The target is a ribosomal-protein-alanine N-acetyltransferase from the Terrabacteria group, or possibly one domain of it: MPEIFDFTTFPTLTSERLVLRAPEPDDAADLFVWRSDPVVQRYNSEPMREVAEAAALIAELRREYADRRAIHWLVTLRDDDRPVGLFGYVGWAPGHHRADVGYDLRRDHWGRGIATEALDLLLRFGFDRMDLNRVEAQTIADNHESVRLLERLGFRRDGLRRSYSLEEDGTYHDGAIYGLLRHEYR

The starting design is a minibinder of 65 residues: MFLLFRRYRFDRHEARDPEGNDVVLFATRDRDGRLRYYYVDVAGETVEVDPANVRQLDNGRYIIL

This is the structural model for those sequences.
């Protein structure tokens, strides 16, 4: 049985071309690139207005890890240490063996299979090292790119929250709830 | 996507740091609903501020004690 994760050492994850590593204060300018991009944030949060906001986010993510409450990775390519995405587990309920996953990726790195590869690393870690039974993802139902990604990884839609969120353009959107169970993965 | 990033929404307040410099104070709530305060100091370092050291003045500006 693999060793269960206990926050003692930050678990860097790797694939042939990706390195998923801890967020560091010096990452703020790179994180700001996609967190300030309204195309990337269309189905997410209000775009950031200044690098200081990205610095504050990194501080909060590092604090949550130090408190043993959440874990986030910045995604880099092996030949370039500049991060291009933020992937993580939030809403972790260890006593119920489940967690929610969230992610985004810099726009000029879309369409290259990076999000699929990074999420696969997170899923393997979650099931093997966090002892998860279920990983959940929530997205706006009309976010077809995220829906396709989740379905490609084997997630199934468990439900729909009608008119769940009000977006910046004044329109209401349904929220889709996706789940993936341990025995459904690989 | 994503409930993850909606939770990390920061409110922004004009503030002064303990030395009287103008800064932007970022406020958020963690997963337990607890207020968290951050600012970037003059050296460029992100500083978390104990809420007990944050005061709002009558004009709506904040000071960090």
């Amino acid at each position: 049985m693999p060793e269960i994760f206990d926050f003692t050492t930050f678990p860097t994850l790797t694939s042939e071309r990706l390195v998923l590593r801890a967020p560091e204060p010096d990452d703020a300018a790179d994180l700001f690139v996609w967190r300030s991009d309204p195309v990337v944030q269309r189905y997410n949060s209000e775009p950031m207005r200044e690098v200081a906001e990205a610095a504050a986010l990194i501080a909060e993510l590092r604090r949550e890890y130090a408190d043993r409450r959440a874990i986030h990775w910045l995604v880099t390519l092996r030949d370039d240490d500049r991060p291009v995405g933020l992937f993580g587990y939030v809403g972790w309920a260890p006593g119920h063996h489940r967690a929610d996953v969230g992610y985004d990726l810099r726009r000029d790195h879309w369409g290259r299979g990076i999000a699929t590869e990074a999420l696969d690393l997170l899923l393997r870690f979650g099931f093997d090292r966090m002892d998860l039974n279920r990983v959940e993802a929530q997205t706006i139902a009309d976010n077809h790119e995220s829906v396709r990604l989740l379905e490609r990884l084997g997630f199934r839609r468990d439900g729909l929250r009608r008119s769940y969120s009000l977006e910046e353009d004044g329109t209401y959107h349904d929220g889709a709830i996706y789940g993936l169970l341990r025995h459904e993965y690989r | 996507m994503f409930l993850l990033f909606r939770r990390y929404r920061f409110d922004r307040h004009e503030a002064r740091d303990p030395e009287g410099n103008d800064v932007v104070l970022f406020a958020t709530r963690d997963r337990d609903g607890r207020l968290r305060y951050y600012y970037v100091d003059v050296a460029g370092e992100t500083v978390e501020v104990d809420p007990a050291n944050v005061r709002q003045l009558d004009n709506g500006r904040y000071i960090i004690l």

The site on the target includes a helix where small alanines (Ala52, Ala55, Ala56, Ala59) lie among glutamates (Glu53, Glu60, Glu64). It extends over strands bearing His72, Val90, Tyr103 and Thr139, a loop around Asn44, and another helix around Ser146. All structures and outcomes here are computed predictions, and no binding has been measured. Each mutant is made from the best design so far, and its mutations are carried forward only if predicted binding improves.

## Mutant 1: T28I

Thr28 lies in the second strand of the binder, which at first has no reliable placement on the target. With T28I, predicted binding improves over the starting design, and the mutation is kept. Ile28 rests against target Ala56 and Glu60. Replacing a hydroxyl with hydrocarbon probably suits the alanine methyl and the nonpolar stem of the glutamate.

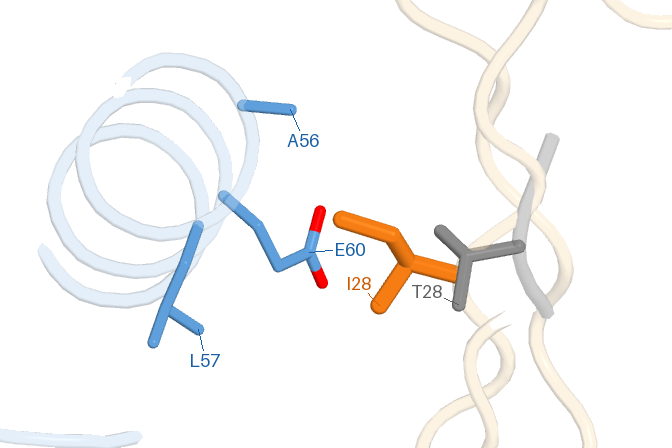
T28I beside target Ala56, Leu57 and Glu60, with the old side chain gray, the new one orange and target residues blue. Here and below, any dashes link polar atoms that lie close in one sampled model; the text follows the consensus of the predictions, so the two can differ.

## Mutant 2: L4F

Leu4, in the binder's N-terminal loop, makes a backbone hydrogen bond to target Asn44. The L4F mutant shows reduced predicted binding. Phe4 keeps that bond and reaches target His72, Leu86, Val90, Gly102 and Tyr103, but binder Met1, Phe2 and Leu3 lose contacts with target Ala115, Ser146 and Gly102, respectively. The ring seems to gain its place at its neighbors' expense.

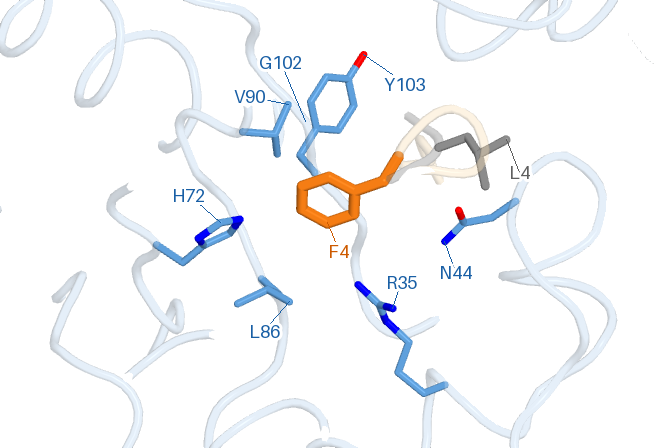
L4F with target Asn44, His72, Leu86, Val90 and Tyr103.

## Mutant 3: T46V

Thr46, in the binder's fourth strand, touches target Ala59. T46V, when placed in the best design so far, leaves predicted binding about where it was and is not kept. Val46 touches target Ala55 instead, apparently an even trade of one small contact for another.

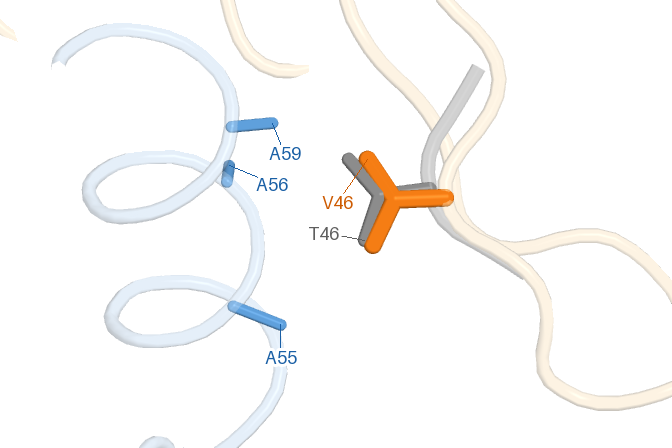
T46V with target Ala55, Ala56 and Ala59.

## Mutant 4: Y8N and D30N

In the binder's first strand, Tyr8 lies against target Glu60, Leu61 and Glu64, hydrogen bonding to the last. Asp30, in the second strand, forms a salt bridge with target Arg69 but sits near both glutamates. With Y8N and D30N, predicted binding deteriorates sharply, and the binder can no longer be placed with confidence. Loss of the tyrosine ring is a plausible cause, although the two mutations are not separated here.

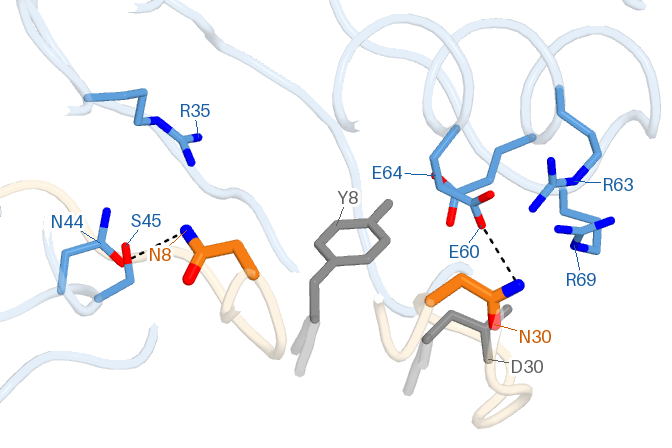
Y8N and D30N with target Glu60, Glu64 and Arg69.

## Mutant 5: F26Y

Phe26, in the binder's second strand, covers target Ala52, Glu53 and Ala56. The F26Y mutant shows greatly reduced predicted binding, with no dependable model of the complex. Tyrosine adds only a hydroxyl, and the contacts do not explain so large an effect.

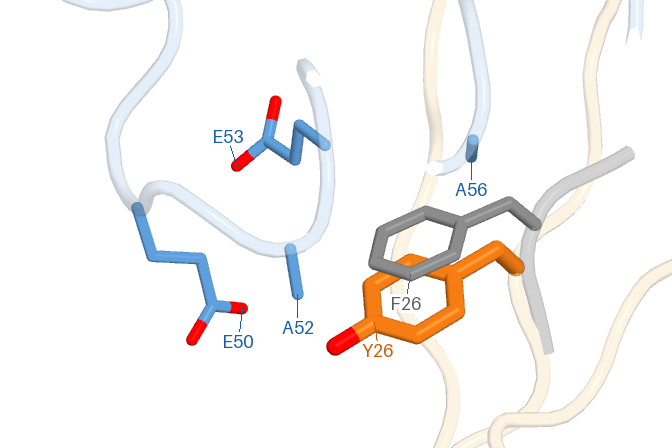
F26Y with target Glu50, Ala52, Glu53 and Ala56.

## Mutant 6: R7P and R31I

Both arginines lie in binder loops, Arg7 touching target Val90 and Arg31 pairing with target Asp100. R7P and R31I, placed in the best design so far, shift predicted binding very unfavorably and leave the binder's position uncertain. Proline restricts the backbone and isoleucine cannot form a salt bridge, so either or both could be responsible.

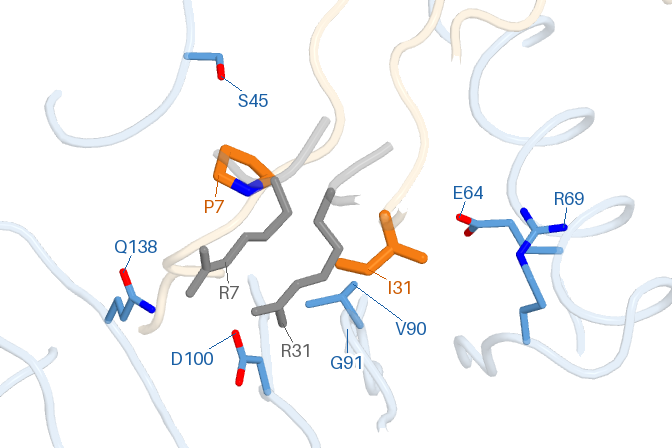
R7P and R31I, laid onto the earlier design's pose, with target Val90 and Asp100.

## Mutant 7: L3I, R6Q, F26Y and R34W

Binder Leu3 contacts target Gly102, Tyr103, Ala137 and Thr139, and its backbone hydrogen bonds to that of Tyr103. Binder Arg6 pairs with target Glu167, Phe26 covers the alanine-rich helix, and Arg34, in the third strand, lies against target Arg69 despite their like charges. With all four mutations, predicted binding deteriorates.

Ile3 only grazes the target and loses the backbone bond, Gln6 trades the salt bridge for contacts with target Asn44, and Trp34 finds no steady partner. These losses may outweigh a hydrogen bond from Tyr26 to target Glu50 and new contacts from binder Met1 and Leu4 to target Glu145 and Gln138. The decline is nevertheless smaller than with F26Y alone.

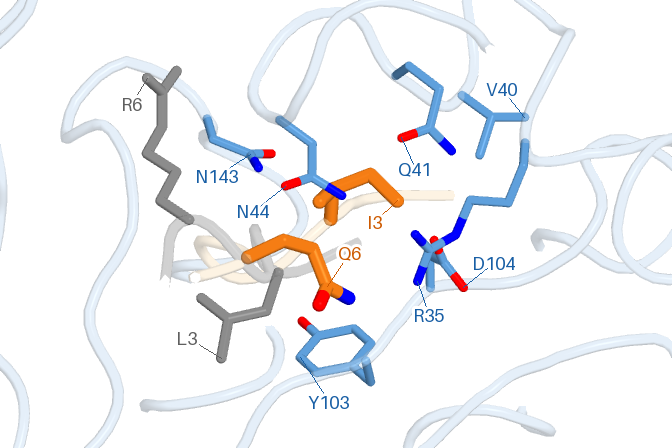
L3I and R6Q with target Asn44, Tyr103 and Asn143.

## Mutant 8: R6Y

Here the binder's loop residue Arg6, the partner of target Glu167, changes alone. The R6Y mutant shows reduced predicted binding, and its placement is unreliable. A neutral ring cannot replace the salt bridge, which suggests that positive charge is useful here.

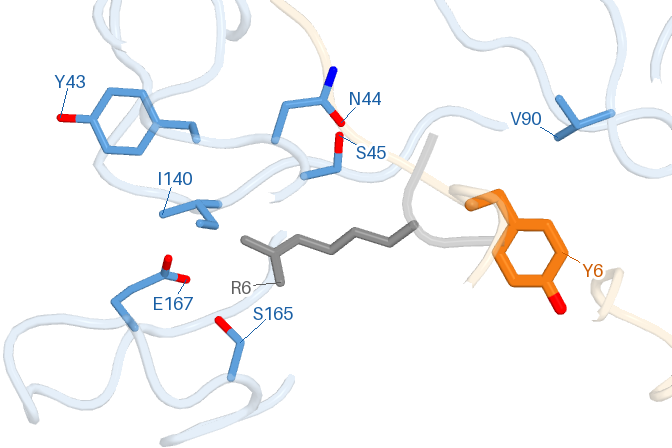
R6Y with target Asn44, Ser45 and Glu167.

## Mutant 9: V40W

Val40, in the binder's third strand, touches target Ala52. Introducing V40W into the best design so far shifts predicted binding very unfavorably. No clear bound arrangement emerges, perhaps because the indole is too large for a spot where the strand closely approaches the target helix.

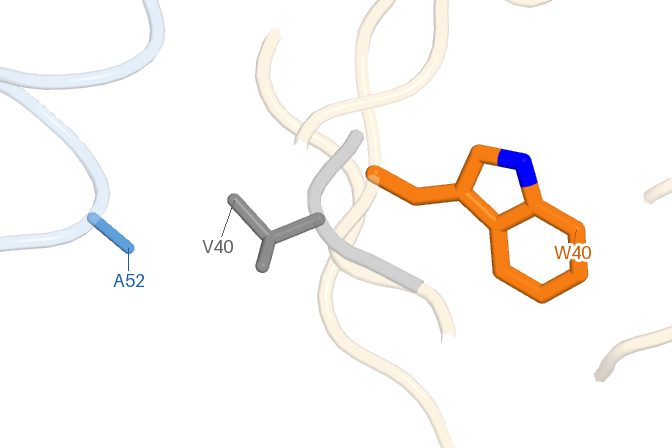
V40W with target Ala52.

## Mutant 10: Y38V

Tyr38, also in the binder's third strand, spans target Ala56, Ala59 and Glu60 and hydrogen bonds to the glutamate. With Y38V, predicted binding deteriorates greatly, and the model cannot settle on a complex. Valine has no hydroxyl and is probably too short to cover the same surface.

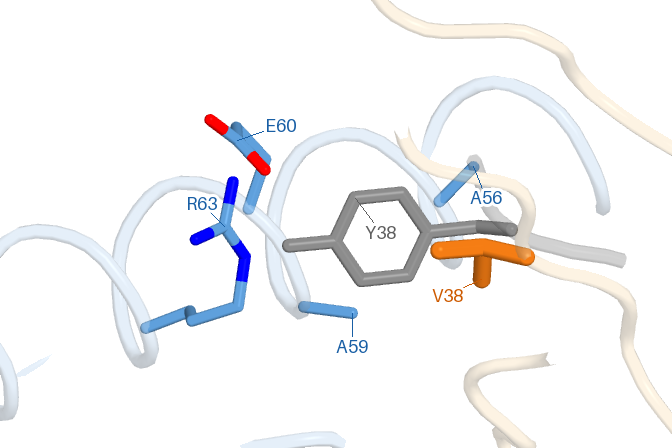
Y38V with target Ala56, Ala59, Glu60 and Arg63.

## Mutant 11: V40W and T46I

Binder Val40 and Thr46 touch target Ala52 and Ala59, respectively. The double mutant shows reduced predicted binding and no trustworthy placement. Tryptophan's bulk is again the likely difficulty. The drop is milder than with V40W alone, hinting that Ile46 compensates in part, though no contacts show how.

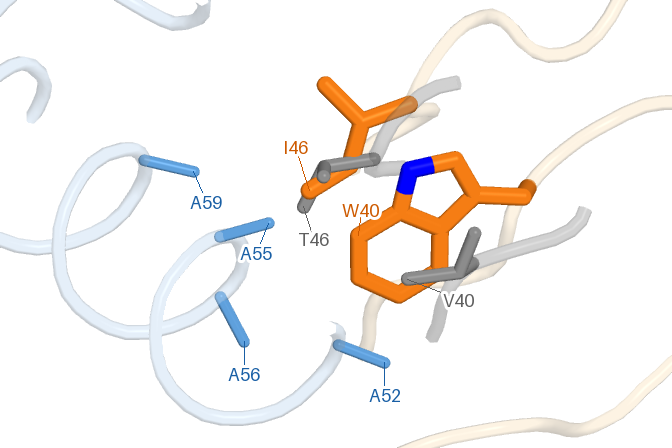
V40W and T46I with target Ala52, Ala55, Ala56 and Ala59.

## Mutant 12: Y8R

Binder Tyr8, which contacts target Glu60, Leu61 and Glu64, now changes alone. Y8R, placed in the best design so far, causes a large unfavorable shift in predicted binding and leaves the complex poorly defined. Although arginine complements the glutamates in charge, this position appears to need tyrosine's ring and possibly its hydroxyl, consistent with mutant 4.

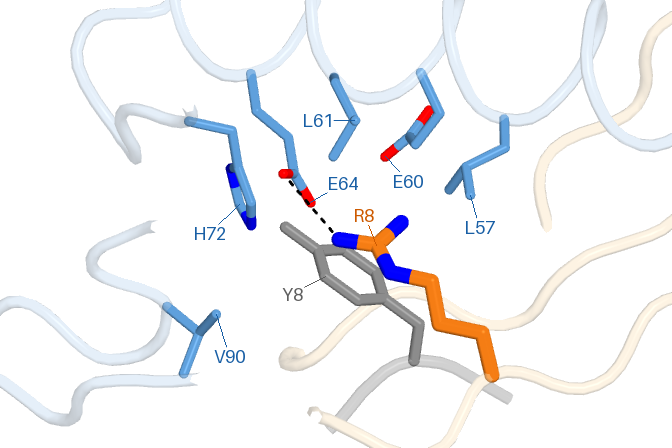
Y8R with target Leu57, Glu60, Leu61 and Glu64.

## Mutant 13: M1D and R6Y

At the binder's N terminus, Met1 touches target Ala115 and Leu149, while Arg6 pairs with target Glu167. With M1D and R6Y, predicted binding deteriorates, and the binder's position is again in doubt. Aspartate would seem ill suited to nonpolar neighbors, but R6Y alone gives a similar decline, so the effect of M1D is unclear.

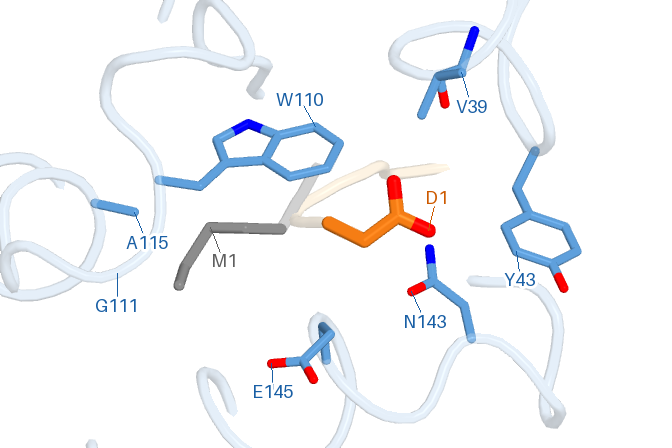
M1D with target Trp110, Ala115 and Glu145.

## Mutant 14: F10M

Phe10, in the binder's first strand, rests on target Glu53 and Leu57. The F10M mutant shows improved predicted binding, so this mutation joins T28I. Met10 touches the same residues, while binder Phe2 loses its backbone hydrogen bond to target Ser146 and Leu3 its contact with target Gly102. Flexible methionine may fit the helix more easily than a rigid ring, but the contacts alone do not explain the gain.

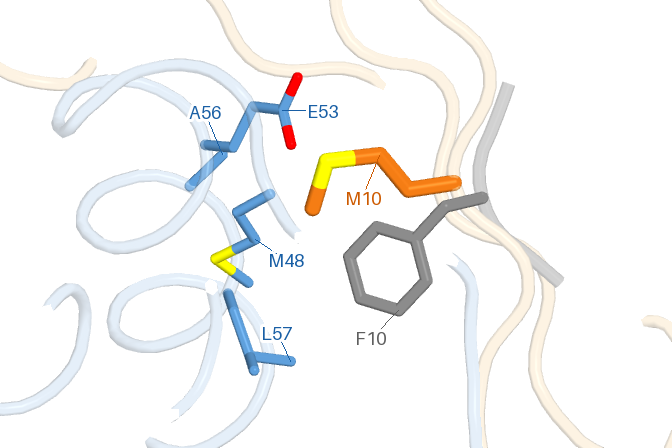
F10M with target Glu53, Ala56 and Leu57.

## Mutant 15: F26Y

Binder Phe26 still covers target Ala52, Glu53 and Ala56. F26Y, now placed in a binder carrying Met10, leaves predicted binding essentially where it was and is not kept. Tyr26 retains those contacts and hydrogen bonds to target Glu50, perhaps just repaying the cost of taking its hydroxyl out of water. Only F10M distinguishes this design from mutant 5, so the effect of one mutation can depend strongly on another.

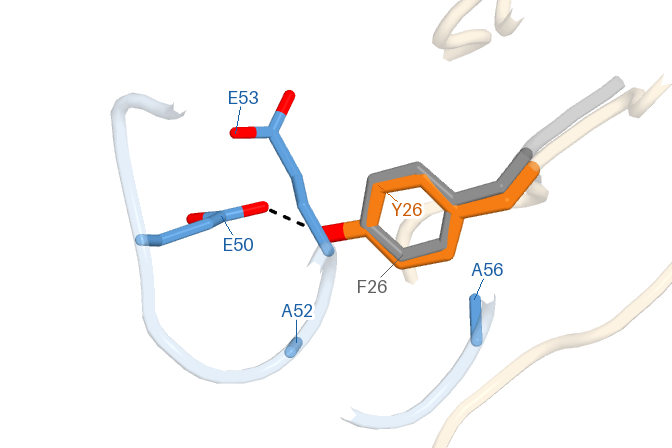
F26Y with target Glu50, Ala52, Glu53 and Ala56.

## Mutant 16: L3D and T46V

Binder Leu3 now contacts target Tyr103, Thr139 and Leu150, and Thr46 touches target Ala59. With L3D and T46V, predicted binding improves over the best design so far, and both are kept.

Val46 reaches target Ala55 as well as Ala59. Asp3 only brushes target Tyr43, Asn44 and Gln138, but binder Met1, Phe2 and Leu4 gain contacts with target Tyr103, Thr139 and His72. Binder Phe2 and Tyr8 lose target Trp110 and Leu57, and binder Asp30 is no longer near the like charge of target Glu60. Since T46V was neutral earlier, a rearranged loop may be the cause, but the background has changed and neither mutation can take sole credit.

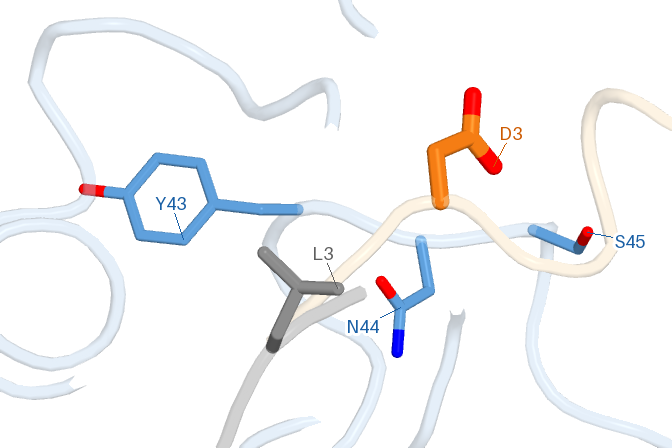
L3D with target Tyr43, Asn44 and Ser45, the old binder laid onto the new pose.

## Mutant 17: R7H

Binder Arg7 at this stage touches target Val90 and forms a salt bridge with target Asp100. The R7H mutant shows improved predicted binding and becomes the best design so far. His7 keeps only the Val90 contact, and binder Asp32 loses a salt bridge to target Arg69. These changes offer no evident reason for the improvement.

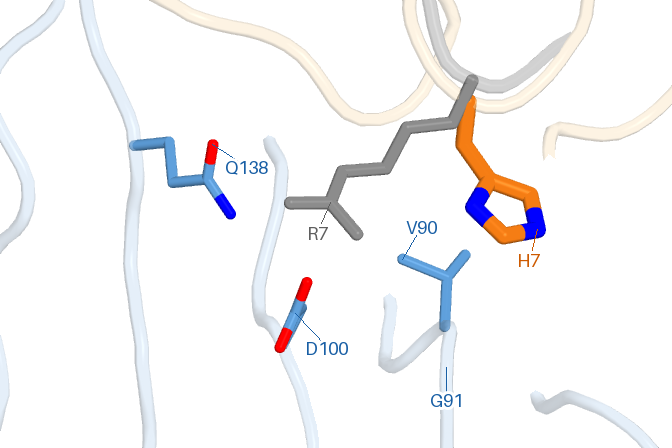
R7H with target Val90, Gly91, Asp100 and Gln138.

## Mutant 18: H7R, V24T, F26Y and D30S

Binder His7 touches target Val90. In the binder's second strand, Val24 has no steady partner, Phe26 covers target Ala52, Glu53 and Ala56, and Asp30 lies near target Glu64. Placed together in the best design so far, the four mutations shift predicted binding favorably and are kept.

The restored Arg7 now hydrogen bonds to target His72 and the Gly102 backbone, though it also nears the like charge of target Arg35. Tyr26 hydrogen bonds to target Glu50, which Thr24 just reaches, and Ser30 removes a negative charge beside Glu64. Binder Phe5 moves from target Arg35 and Leu86 to Thr139, Arg6 exchanges a bond to target Tyr43 for contact with Ser45, and Tyr8 regains target Leu57. New hydrogen bonds and reduced repulsion may both help, but their shares cannot be separated.

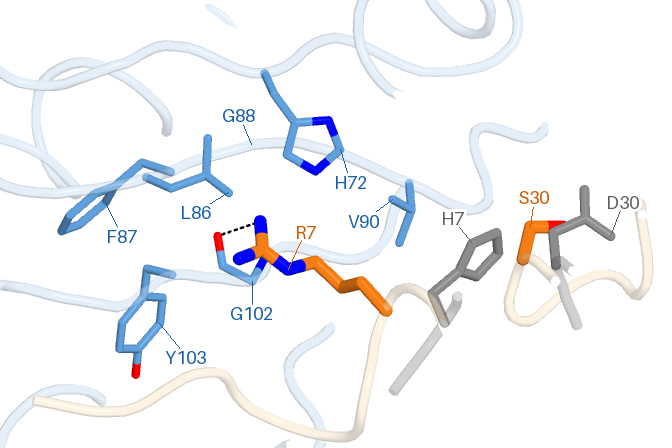
H7R and D30S with target His72, Val90, Gly102 and Tyr103.

## The final design

The best design overall is mutant 18: MFDLFRRYRMDRHEARDPEGNDVTLYAIRSRDGRLRYYYVDVAGEVVEVDPANVRQLDNGRYIIL

It carries L3D, F10M, V24T, F26Y, T28I, D30S and T46V, with position 7 back to arginine. It is predicted to bind far better than the starting design, and its interface is modelled with confidence.

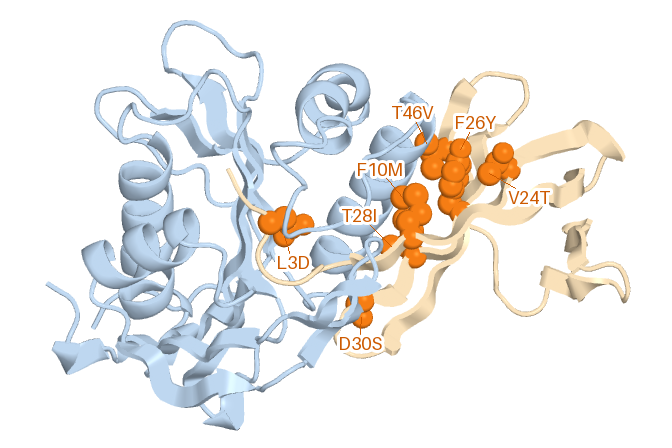
The whole final complex, with the target pale blue, the binder pale orange and side chains that differ from the start as orange spheres.

## What the target wants

The predictions favor binder strands that lay moderately sized nonpolar side chains on the target's alanine-rich helix. Ile28 and Met10 each help as single mutations, while Val40 and Val46 cover further alanines. Binder Tyr8 and Tyr38 combine broad packing with hydrogen bonds to target Glu64 and Glu60. Position 26 keeps an aromatic ring throughout, but its tolerance for tyrosine depends on the rest of the sequence.

Around this core, the models favor arginines facing acidic groups. Binder Arg6 pairs with target Glu167, Arg12 with Glu53, Arg31 with Asp100, Arg34 with Glu64, and Arg36 with Glu60, Glu64 and Asp67, although of these only Arg6 is tested alone. In the N-terminal loop, binder Asp3 ends up pairing with target Arg35 and making backbone bonds to target Asn44 and Tyr103, and position 7 accepts histidine or arginine according to context.

The predictions argue against tryptophan at binder position 40, phenylalanine at position 4, removing the charge of Arg6, combining R7P with R31I, and giving up Tyr8 or Tyr38.